Notebook: Computed Changes to a Two-Helix Minibinder

Target: Ribbon-helix-helix protein CopG domain-containing protein, from Bacillota (the sequence may be one domain of it).

Target sequence: MRIRNNKVNVFLSDDEKFILKRASSKLNLSQSEYIRNLIVGYEIKIPEVKEEPKPKKEEYIIENIAKALEENIECLIKVKNKFHYLGYFEDERAIGTKIEYLKLQNTTLNKYIPIENDKDNAT

Starting binder, 65 residues: GEISPDRIYIVKKIVQRLVFGLQFADDQLDSSTDRRGRKELRRIIFDLVDALHNVFEFFLRLLER

A model of the two together, with the target as the first chain:
């Protein structure tokens, strides 16, 4: 249960404060939520559950999770390259370590997906 | 197995939302015009990666049971 435990203090001009308040109100968000959305891009409204009648096969769902993890890894590799380009070399090294760990997790997860990993000689 | 399908489905949704967050942060990293915004984005990216790692570690332990 960790949400947010860091605070950043900023000073805004009167105009900046007005713009922030107006923009956040337009989206029906608190000012903090609006700022976080600009930074993270995590759409809070997506968490509203859309009850989709999905198939209840665990193997199918696990395969989709493995694919989603692969998408996360691909995105992190792009981020790692941007850290290099932008000169954030310590962060580049740190994220590289996390990428390798996620790849190991994905390999382990693939053992629970039927067929293609264990059935035949590796292709 | 003793994992309910509902728990697996929730993990899937969380992982899919994390990829959207990472994709957005990656795009914003290109679009950010100042150093302060980029610093915040880097911190948020690592928080998302830590969340992803924790969710998958939890999920893999569920699958092993």

Every structure and every outcome below was computed by a structure prediction model, and none has been tested at the bench.

1. The change was H53M, on helix 2 of the binder, made to the starting design. Verdict: predicted to be stabilizing for binding, and the mutant became the new template. In the starting design, the binder's His53 lay against the target's Tyr101 and hydrogen-bonded to the target's Gln105. Met53 gave up that hydrogen bond but kept Tyr101 and added the target's Lys98 and Leu102. A likely reason is that a long, flexible, greasy side chain covers this mixed patch more fully than a polar ring does.

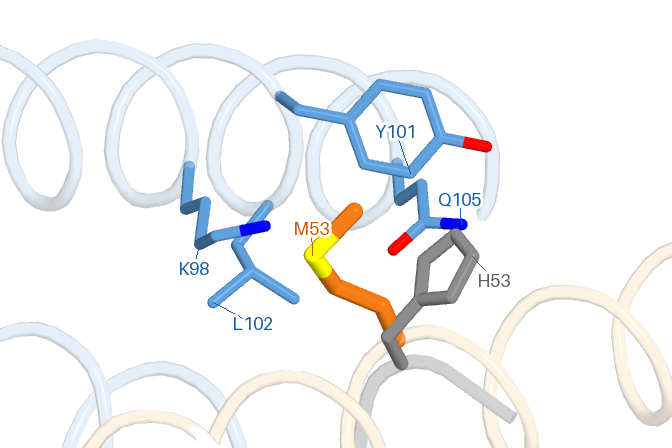
Close-up of H53M, with the old side chain in gray, the new one in orange and the target's Lys98, Tyr101, Leu102 and Gln105 in blue. Dashes in these pictures mark polar contacts in a single prediction; a bond that most other predictions lack is treated as absent in the text.

2. The next mutant carried L29Y, near the end of the binder's helix 1. In the L29Y mutant, the interaction with the target was predicted to be greatly weakened, so the template stayed as it was. Leu29 had made only light contact with the target's Val79, Lys82 and Phe83. Tyr29 lay against the target's Lys82 and Leu86 instead, and the whole binder shifted. In the new pose, the backbone of the binder's Asp26 no longer hydrogen-bonded to the target's Lys82, and the binder's Ile45 lost its contact with the target's Phe83. The larger ring was probably hard to fit here without disturbing its neighbors.

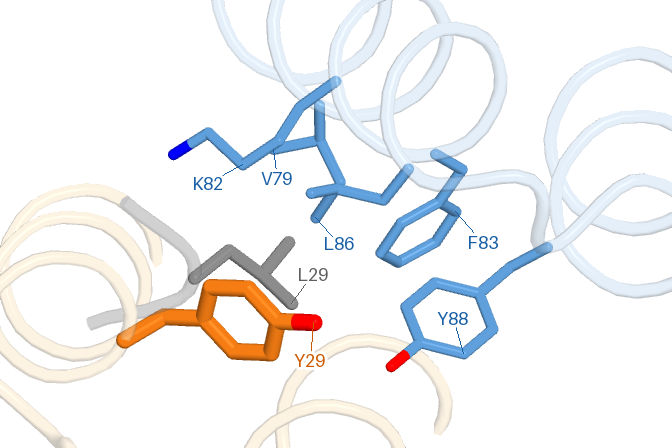
Close-up of L29Y, with the target's Val79, Lys82, Phe83, Leu86 and Tyr88.

3. This mutant combined F46S, M53L and L63F, all on helix 2 of the binder. Together, these changes in the binder were predicted to weaken binding to the target severely, and the template was kept. In the template, Phe46 filled a patch formed by the target's Phe83, Asp91, Ala94, Ile95 and Lys98. Met53 covered the target's Lys98, Tyr101 and Leu102, and Leu63 touched the target's Ile62 and Tyr112. The model did not settle on a trustworthy placement for the mutant, so its new contacts cannot be read. Swapping a large aromatic side chain for small, polar serine at position 46 may have contributed, but the three changes were not separated.

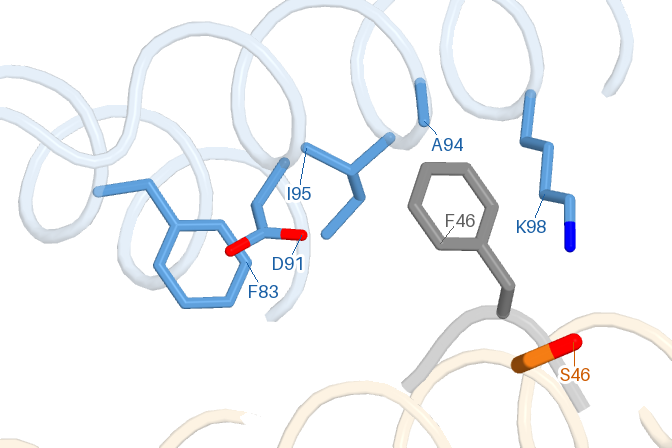
Close-up of F46S, with the target's Phe83, Asp91, Ala94, Ile95 and Lys98.

4. The change was L52T, in the middle of the binder's helix 2. Verdict: predicted to be neutral for binding, and the template was not replaced. Leu52 had touched the target's Leu69, Asn72 and Leu102, whereas the shorter Thr52 kept only Asn72. Elsewhere, the binder's Val19 lost its backbone hydrogen bond to the target's Asn72, and the binder's Leu22 lost contact with that same residue. In return, the binder's Leu29 reached the target's Phe83, and the backbone of Met53 hydrogen-bonded to the target's Gln105. These gains may have offset the losses.

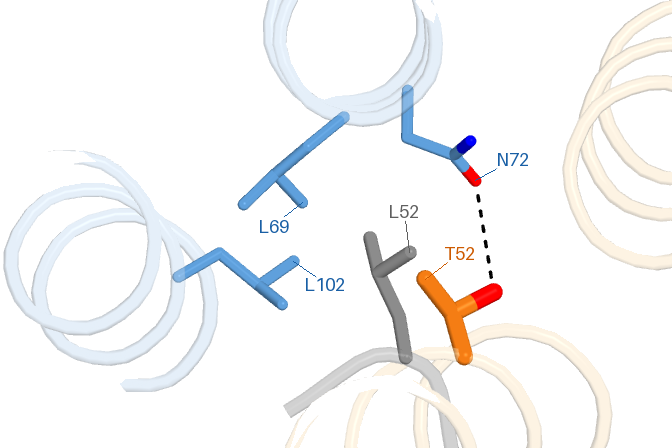
Close-up of L52T, with the target's Leu69, Asn72 and Leu102.

5. Three changes came together here: L29K on helix 1 of the binder, and L48M and L63M on helix 2. In this triple mutant, the interaction with the target was predicted to be greatly weakened, and the template stayed in place. Leu29 had lightly touched the target's Val79, Lys82 and Phe83, Leu48 had no steady contact with the target, and Leu63 lay on the target's Ile62 and Tyr112. No dependable pose emerged, so the contacts of the new side chains are unknown. Lys29 would bring a positive charge close to the target's Lys82, which is a plausible source of trouble, though the mutant does not isolate it.

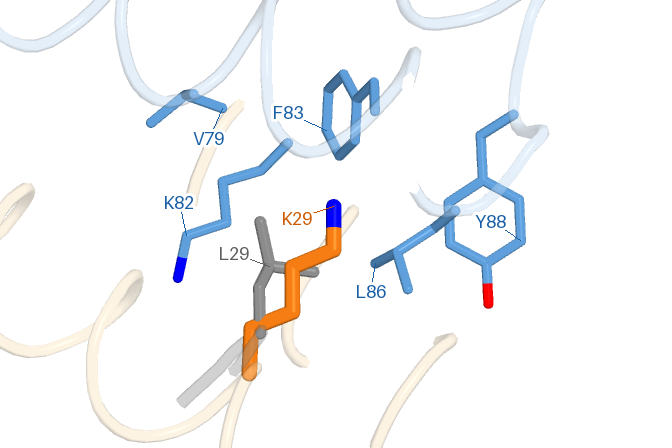
Close-up of L29K, with the target's Val79, Lys82, Phe83, Leu86 and Tyr88.

6. The change was F46I, on helix 2 of the binder. F46I in the binder was predicted to leave binding to the target much as it was, and it was not carried forward. Phe46 had covered the target's Phe83, Asp91, Ala94, Ile95 and Lys98, while Ile46 kept only Asp91 and Lys98. The pose shifted. The binder's Val15 lost the target's Ala68, and its Val19 lost both its contact with the target's Glu71 and its backbone hydrogen bond to Asn72. Against that, the binder's Leu29 gained the target's Phe83, Asp50 gained contact with Lys98, and the backbone of Met53 hydrogen-bonded to Gln105. Isoleucine is smaller but still greasy, which may be why the swap was tolerated.

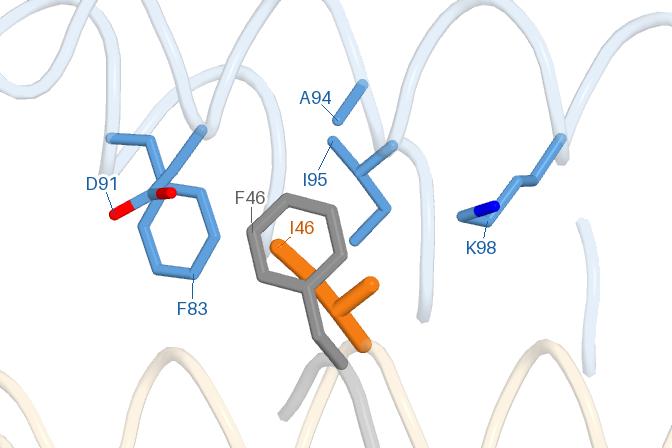
Close-up of F46I, with the target's Phe83, Asp91, Ala94, Ile95 and Lys98.

7. This mutant joined L22N on helix 1 of the binder to L48F and L60K on helix 2. Verdict: predicted to be strongly destabilizing for binding, and the template was retained. Leu22 had rested on the target's Asn72, Cys75 and Leu76, and Leu60 on the target's Gln105, Thr108 and Leu109. Leu48 had no steady partner on the target. The model gave no reliable pose for the mutant, which leaves its contacts open. Placing a polar and a charged side chain where leucines had touched the target probably cost greasy contact, but the share owed to each change is unknown.

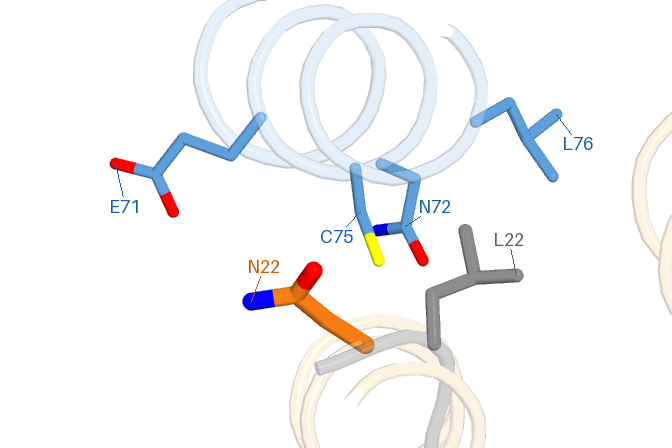
Close-up of L22N, with the target's Glu71, Asn72, Cys75 and Leu76.

8. The changes were F24Y on helix 1 of the binder, with V49A and L60Y on helix 2. In this mutant, the interaction with the target was predicted to be preserved, and the template did not change. Phe24 had no steady contact before, but Tyr24 touched the target's Ile44. Ala49 kept the target's Leu76 and lost Lys98. Tyr60 stayed against the target's Gln105 and Thr108, exchanged Leu109 for Tyr112 as a packing partner, and its side chain hydrogen-bonded to the backbone of Gln105 and Leu109. The pose shifted, bringing the binder's Gln23 to the target's Cys75 and Leu29 to Phe83. Tyrosine is both greasy and polar, which may suit position 60, but the result belongs to all three changes.

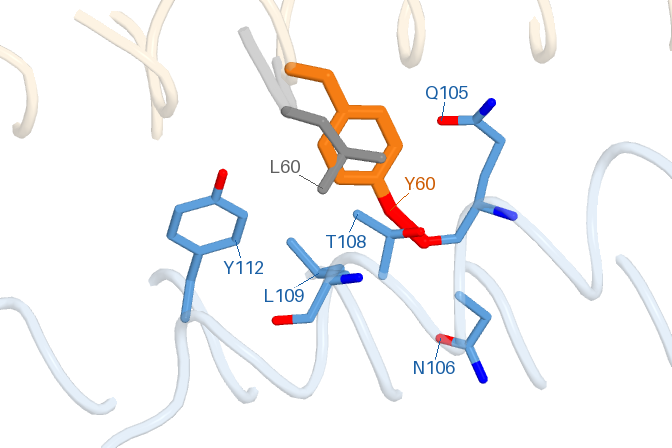
Close-up of L60Y, with the target's Gln105, Asn106, Thr108, Leu109 and Tyr112.

9. The change was E57R, on helix 2 of the binder. E57R was predicted to leave binding to the target about the same, and the template was kept. Glu57 had only grazed the target's Tyr101 and Gln105, and Arg57 grazed Tyr101 alone. The pose moved, and the binder's Leu29 picked up the target's Phe83. Reversing the charge probably mattered little because this side chain had so little contact to begin with.

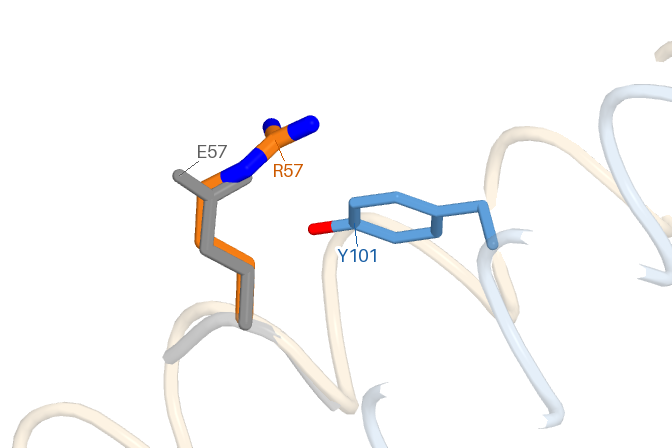
Close-up of E57R, with the old binder laid onto the new pose and the target's Tyr101 shown.

10. The change was R17M, on helix 1 of the binder. Verdict: predicted to be neutral for binding, so the template stood. Arg17 had lain against the target's Tyr42, and Met17 did the same. The pose shifted, and the binder's Gln23 and Leu29 gained the target's Cys75 and Phe83, respectively. Both side chains are long enough to cover a tyrosine ring, which may explain why the charge was not missed.

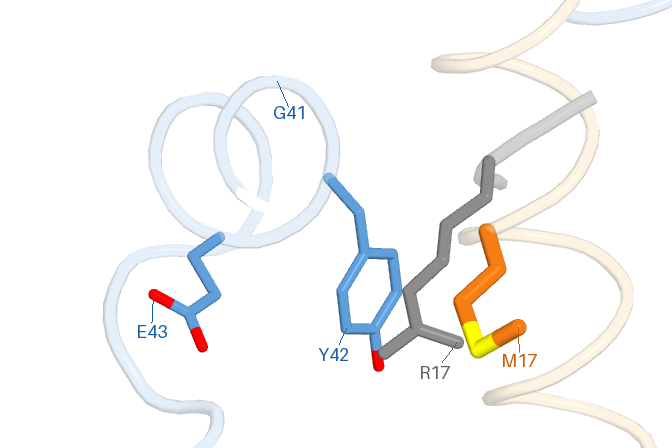
Close-up of R17M, with the target's Gly41, Tyr42 and Glu43.

11. The change was R43N, near the start of the binder's helix 2. In the R43N mutant, the interaction with the target was predicted to be preserved, and the template was left alone. Neither Arg43 nor Asn43 had a steady contact with the target, which fits the flat result. The one difference noted was elsewhere: the binder's Phe56 lost its contact with the target's Ile65.

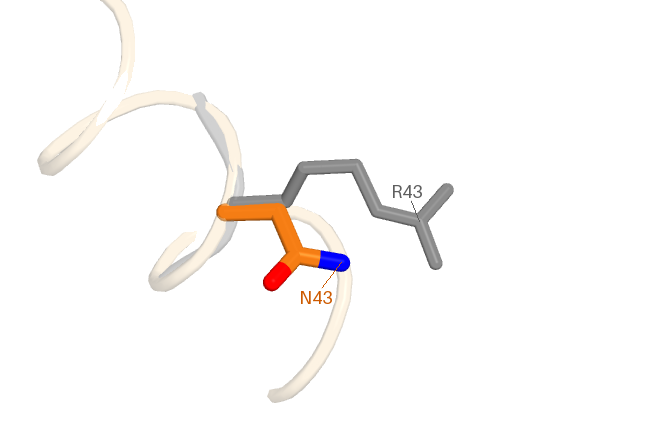
Close-up of R43N, with the old binder laid onto the new pose; no target residue is near enough to be drawn.

12. The change was I8K, early in the binder's helix 1. I8K in the binder was predicted to strengthen binding to the target, and this mutant became the new template, carrying H53M as well. Ile8 had touched the target's Ile61. Lys8 kept that contact, added the target's Ile62 and formed a salt bridge with the target's Glu58. The pose also shifted, with the binder's Leu29 reaching the target's Phe83 and the backbone of Met53 hydrogen-bonding to Gln105. Opposite charges probably helped, since the lysine now faced an acidic residue that isoleucine could not pair with.

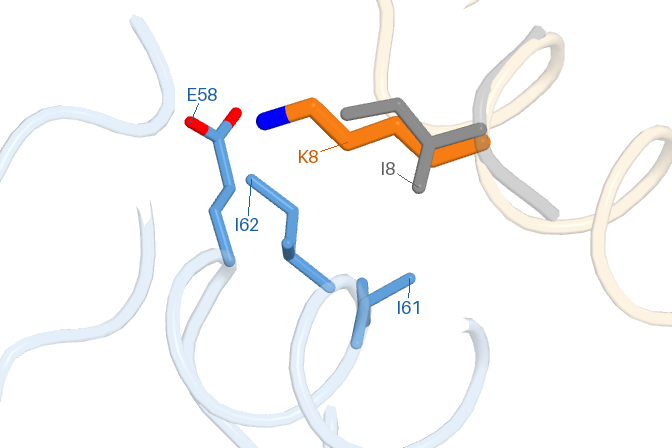
Close-up of I8K, with the old binder laid onto the new pose and the target's Glu58, Ile61 and Ile62 shown.

13. This mutant combined K12Y and D26L on helix 1 of the binder with L52H on helix 2. Verdict: predicted to be strongly destabilizing for binding, and the template was unchanged. Asp26 had held the target's Lys82 through a salt bridge and a backbone hydrogen bond. Leu26 had neither, and lay on the target's Cys75, Lys78 and Val79. Tyr12 kept the target's Ile65 and added Asn64. His52 hydrogen-bonded to the target's Asn72 but lost Leu69 and Leu102. The pose shifted: the binder's Val15 lost Ala68 and its backbone hydrogen bond to Asn72, and Val19 traded Glu71 for Ala68. The binder's Phe20 and Phe24 gained the target's Val49 and Ile44. Losing the charge pairing at position 26 is a reasonable suspect, though no single change was isolated.

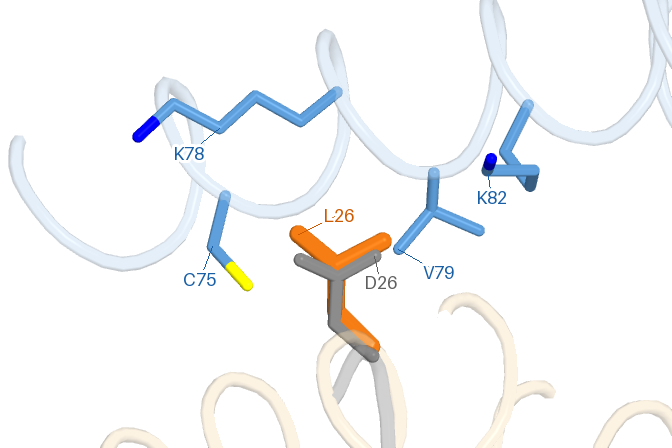
Close-up of D26L, with the old binder laid onto the new pose and the target's Cys75, Lys78, Val79 and Lys82 shown.

14. The changes were I14N, V15A and V19L, all on helix 1 of the binder. In this mutant, the interaction with the target was predicted to be strengthened, and it became the new template. Ile14 had no steady contact, and Asn14 only grazed the target's Tyr42. Ala15 lost the target's Ala68 but kept its backbone hydrogen bond to Asn72. Leu19 held on to Glu71, Asn72 and its own backbone hydrogen bond to Asn72, and added Cys75. As the pose shifted, the binder's Lys8 left Ile61 and its salt bridge with Glu58 for the target's Tyr60 and Ile65, Lys12 met Glu59, and Val11 lost Ile65. The longer leucine may have helped by reaching further, but the three changes share the result.

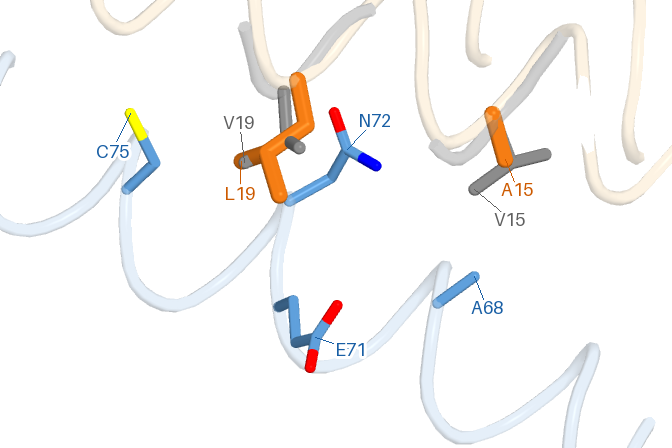
Close-up of V19L and V15A, with the old binder laid onto the new pose and the target's Ala68, Glu71, Asn72 and Cys75 shown.

15. The change was I10F, on helix 1 of the binder. I10F was predicted to leave binding to the target as it was, and it was not carried forward. Ile10 had just brushed the target's Glu43, and Phe10 had no steady contact. The pose shifted, and the binder's Lys12 gained the target's Asn64. With so little contact before or after, this position probably has little say.

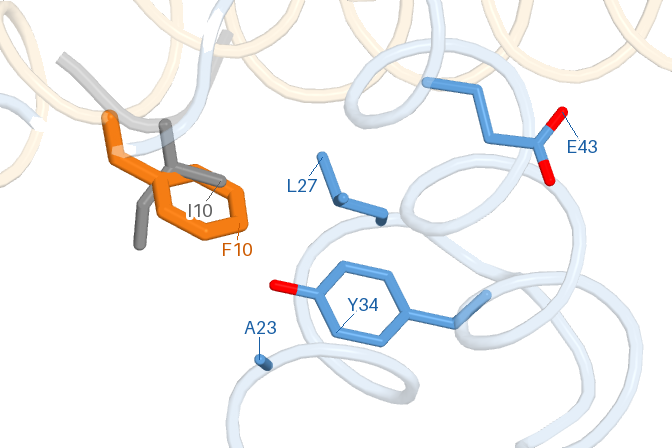
Close-up of I10F, with the target's Ala23, Leu27, Tyr34 and Glu43.

16. The change was E57Q, on helix 2 of the binder. Verdict: predicted to be neutral for binding, and the template remained. Gln57 skimmed the target's Tyr101 and Gln105 just as Glu57 had. In a shifted pose, the binder's Lys12 exchanged the target's Glu59 for Asn64. The two side chains are nearly the same size, and the lost charge had no close partner listed, which may be why little changed.

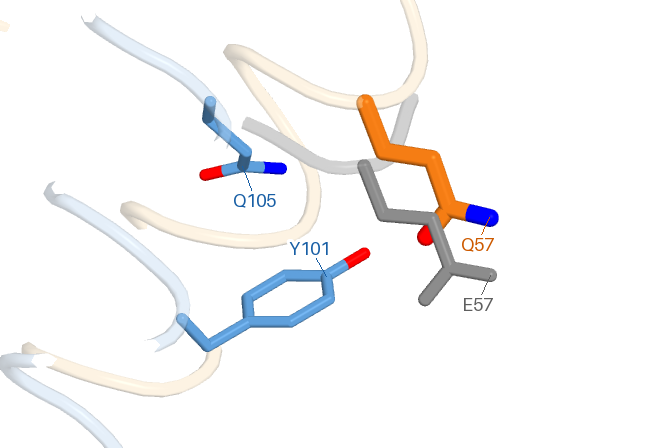
Close-up of E57Q, with the target's Tyr101 and Gln105.

The best design was therefore the mutant from entry 14, which carries H53M, I8K, I14N, V15A and V19L. It was predicted to be far better than the starting design, with a confidently modelled interface.

Final binder: GEISPDRKYIVKKNAQRLLFGLQFADDQLDSSTDRRGRKELRRIIFDLVDALMNVFEFFLRLLER

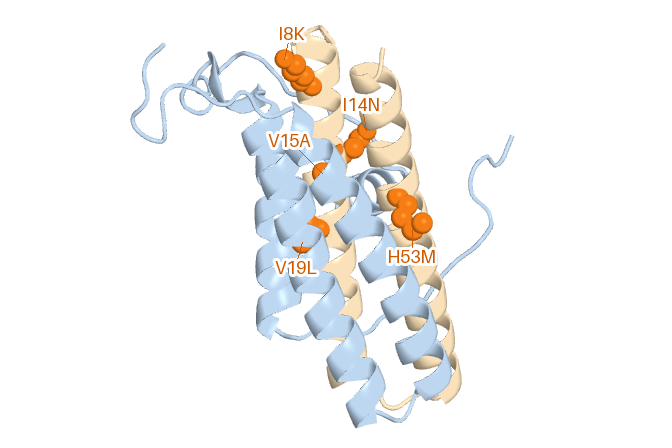
The whole final complex, with the target in pale blue, the binder in pale orange and the side chains that differ from the start as orange spheres.

For this target, the predictions favor a two-helix binder with a greasy center and charges placed at its edges. On helix 2, Phe46, Leu52, Met53, Phe56, Phe59 and Leu60 cover the target's helices from Phe83 to Leu109. Position 53 favored methionine over histidine. Position 46 tolerated isoleucine, and position 52 tolerated threonine, so neither depends on one exact side chain. Tyrosine at position 60 was acceptable in a combined mutant. Serine at 46 and lysine at 60 appeared only in combinations predicted to be much weaker, so they are best treated with caution.

On helix 1, lysine at position 8 was favored near the target's acidic Glu58, although its salt bridge was absent from the final model and cannot be the whole story. Leucine at 19, beside alanine at 15 and asparagine at 14, was favored as a set. Position 29 favors leucine: tyrosine alone was predicted to be much worse, and lysine did poorly in company.

The target's Lys82, Asp91 and Lys98 call for opposite charges, supplied in the final model by the binder's Asp26 and Asp30, Arg42 and Asp50. Of these, only Asp26 was ever changed, in a combination that was predicted to do badly, so keeping them is a sensible inference rather than a tested rule. Positions 10, 17, 43 and 57 accepted the changes tried with little predicted effect, which leaves them free for other needs. The main things to avoid are bulk at position 29, positive charge facing Lys82, and polar replacements made together across the greasy center.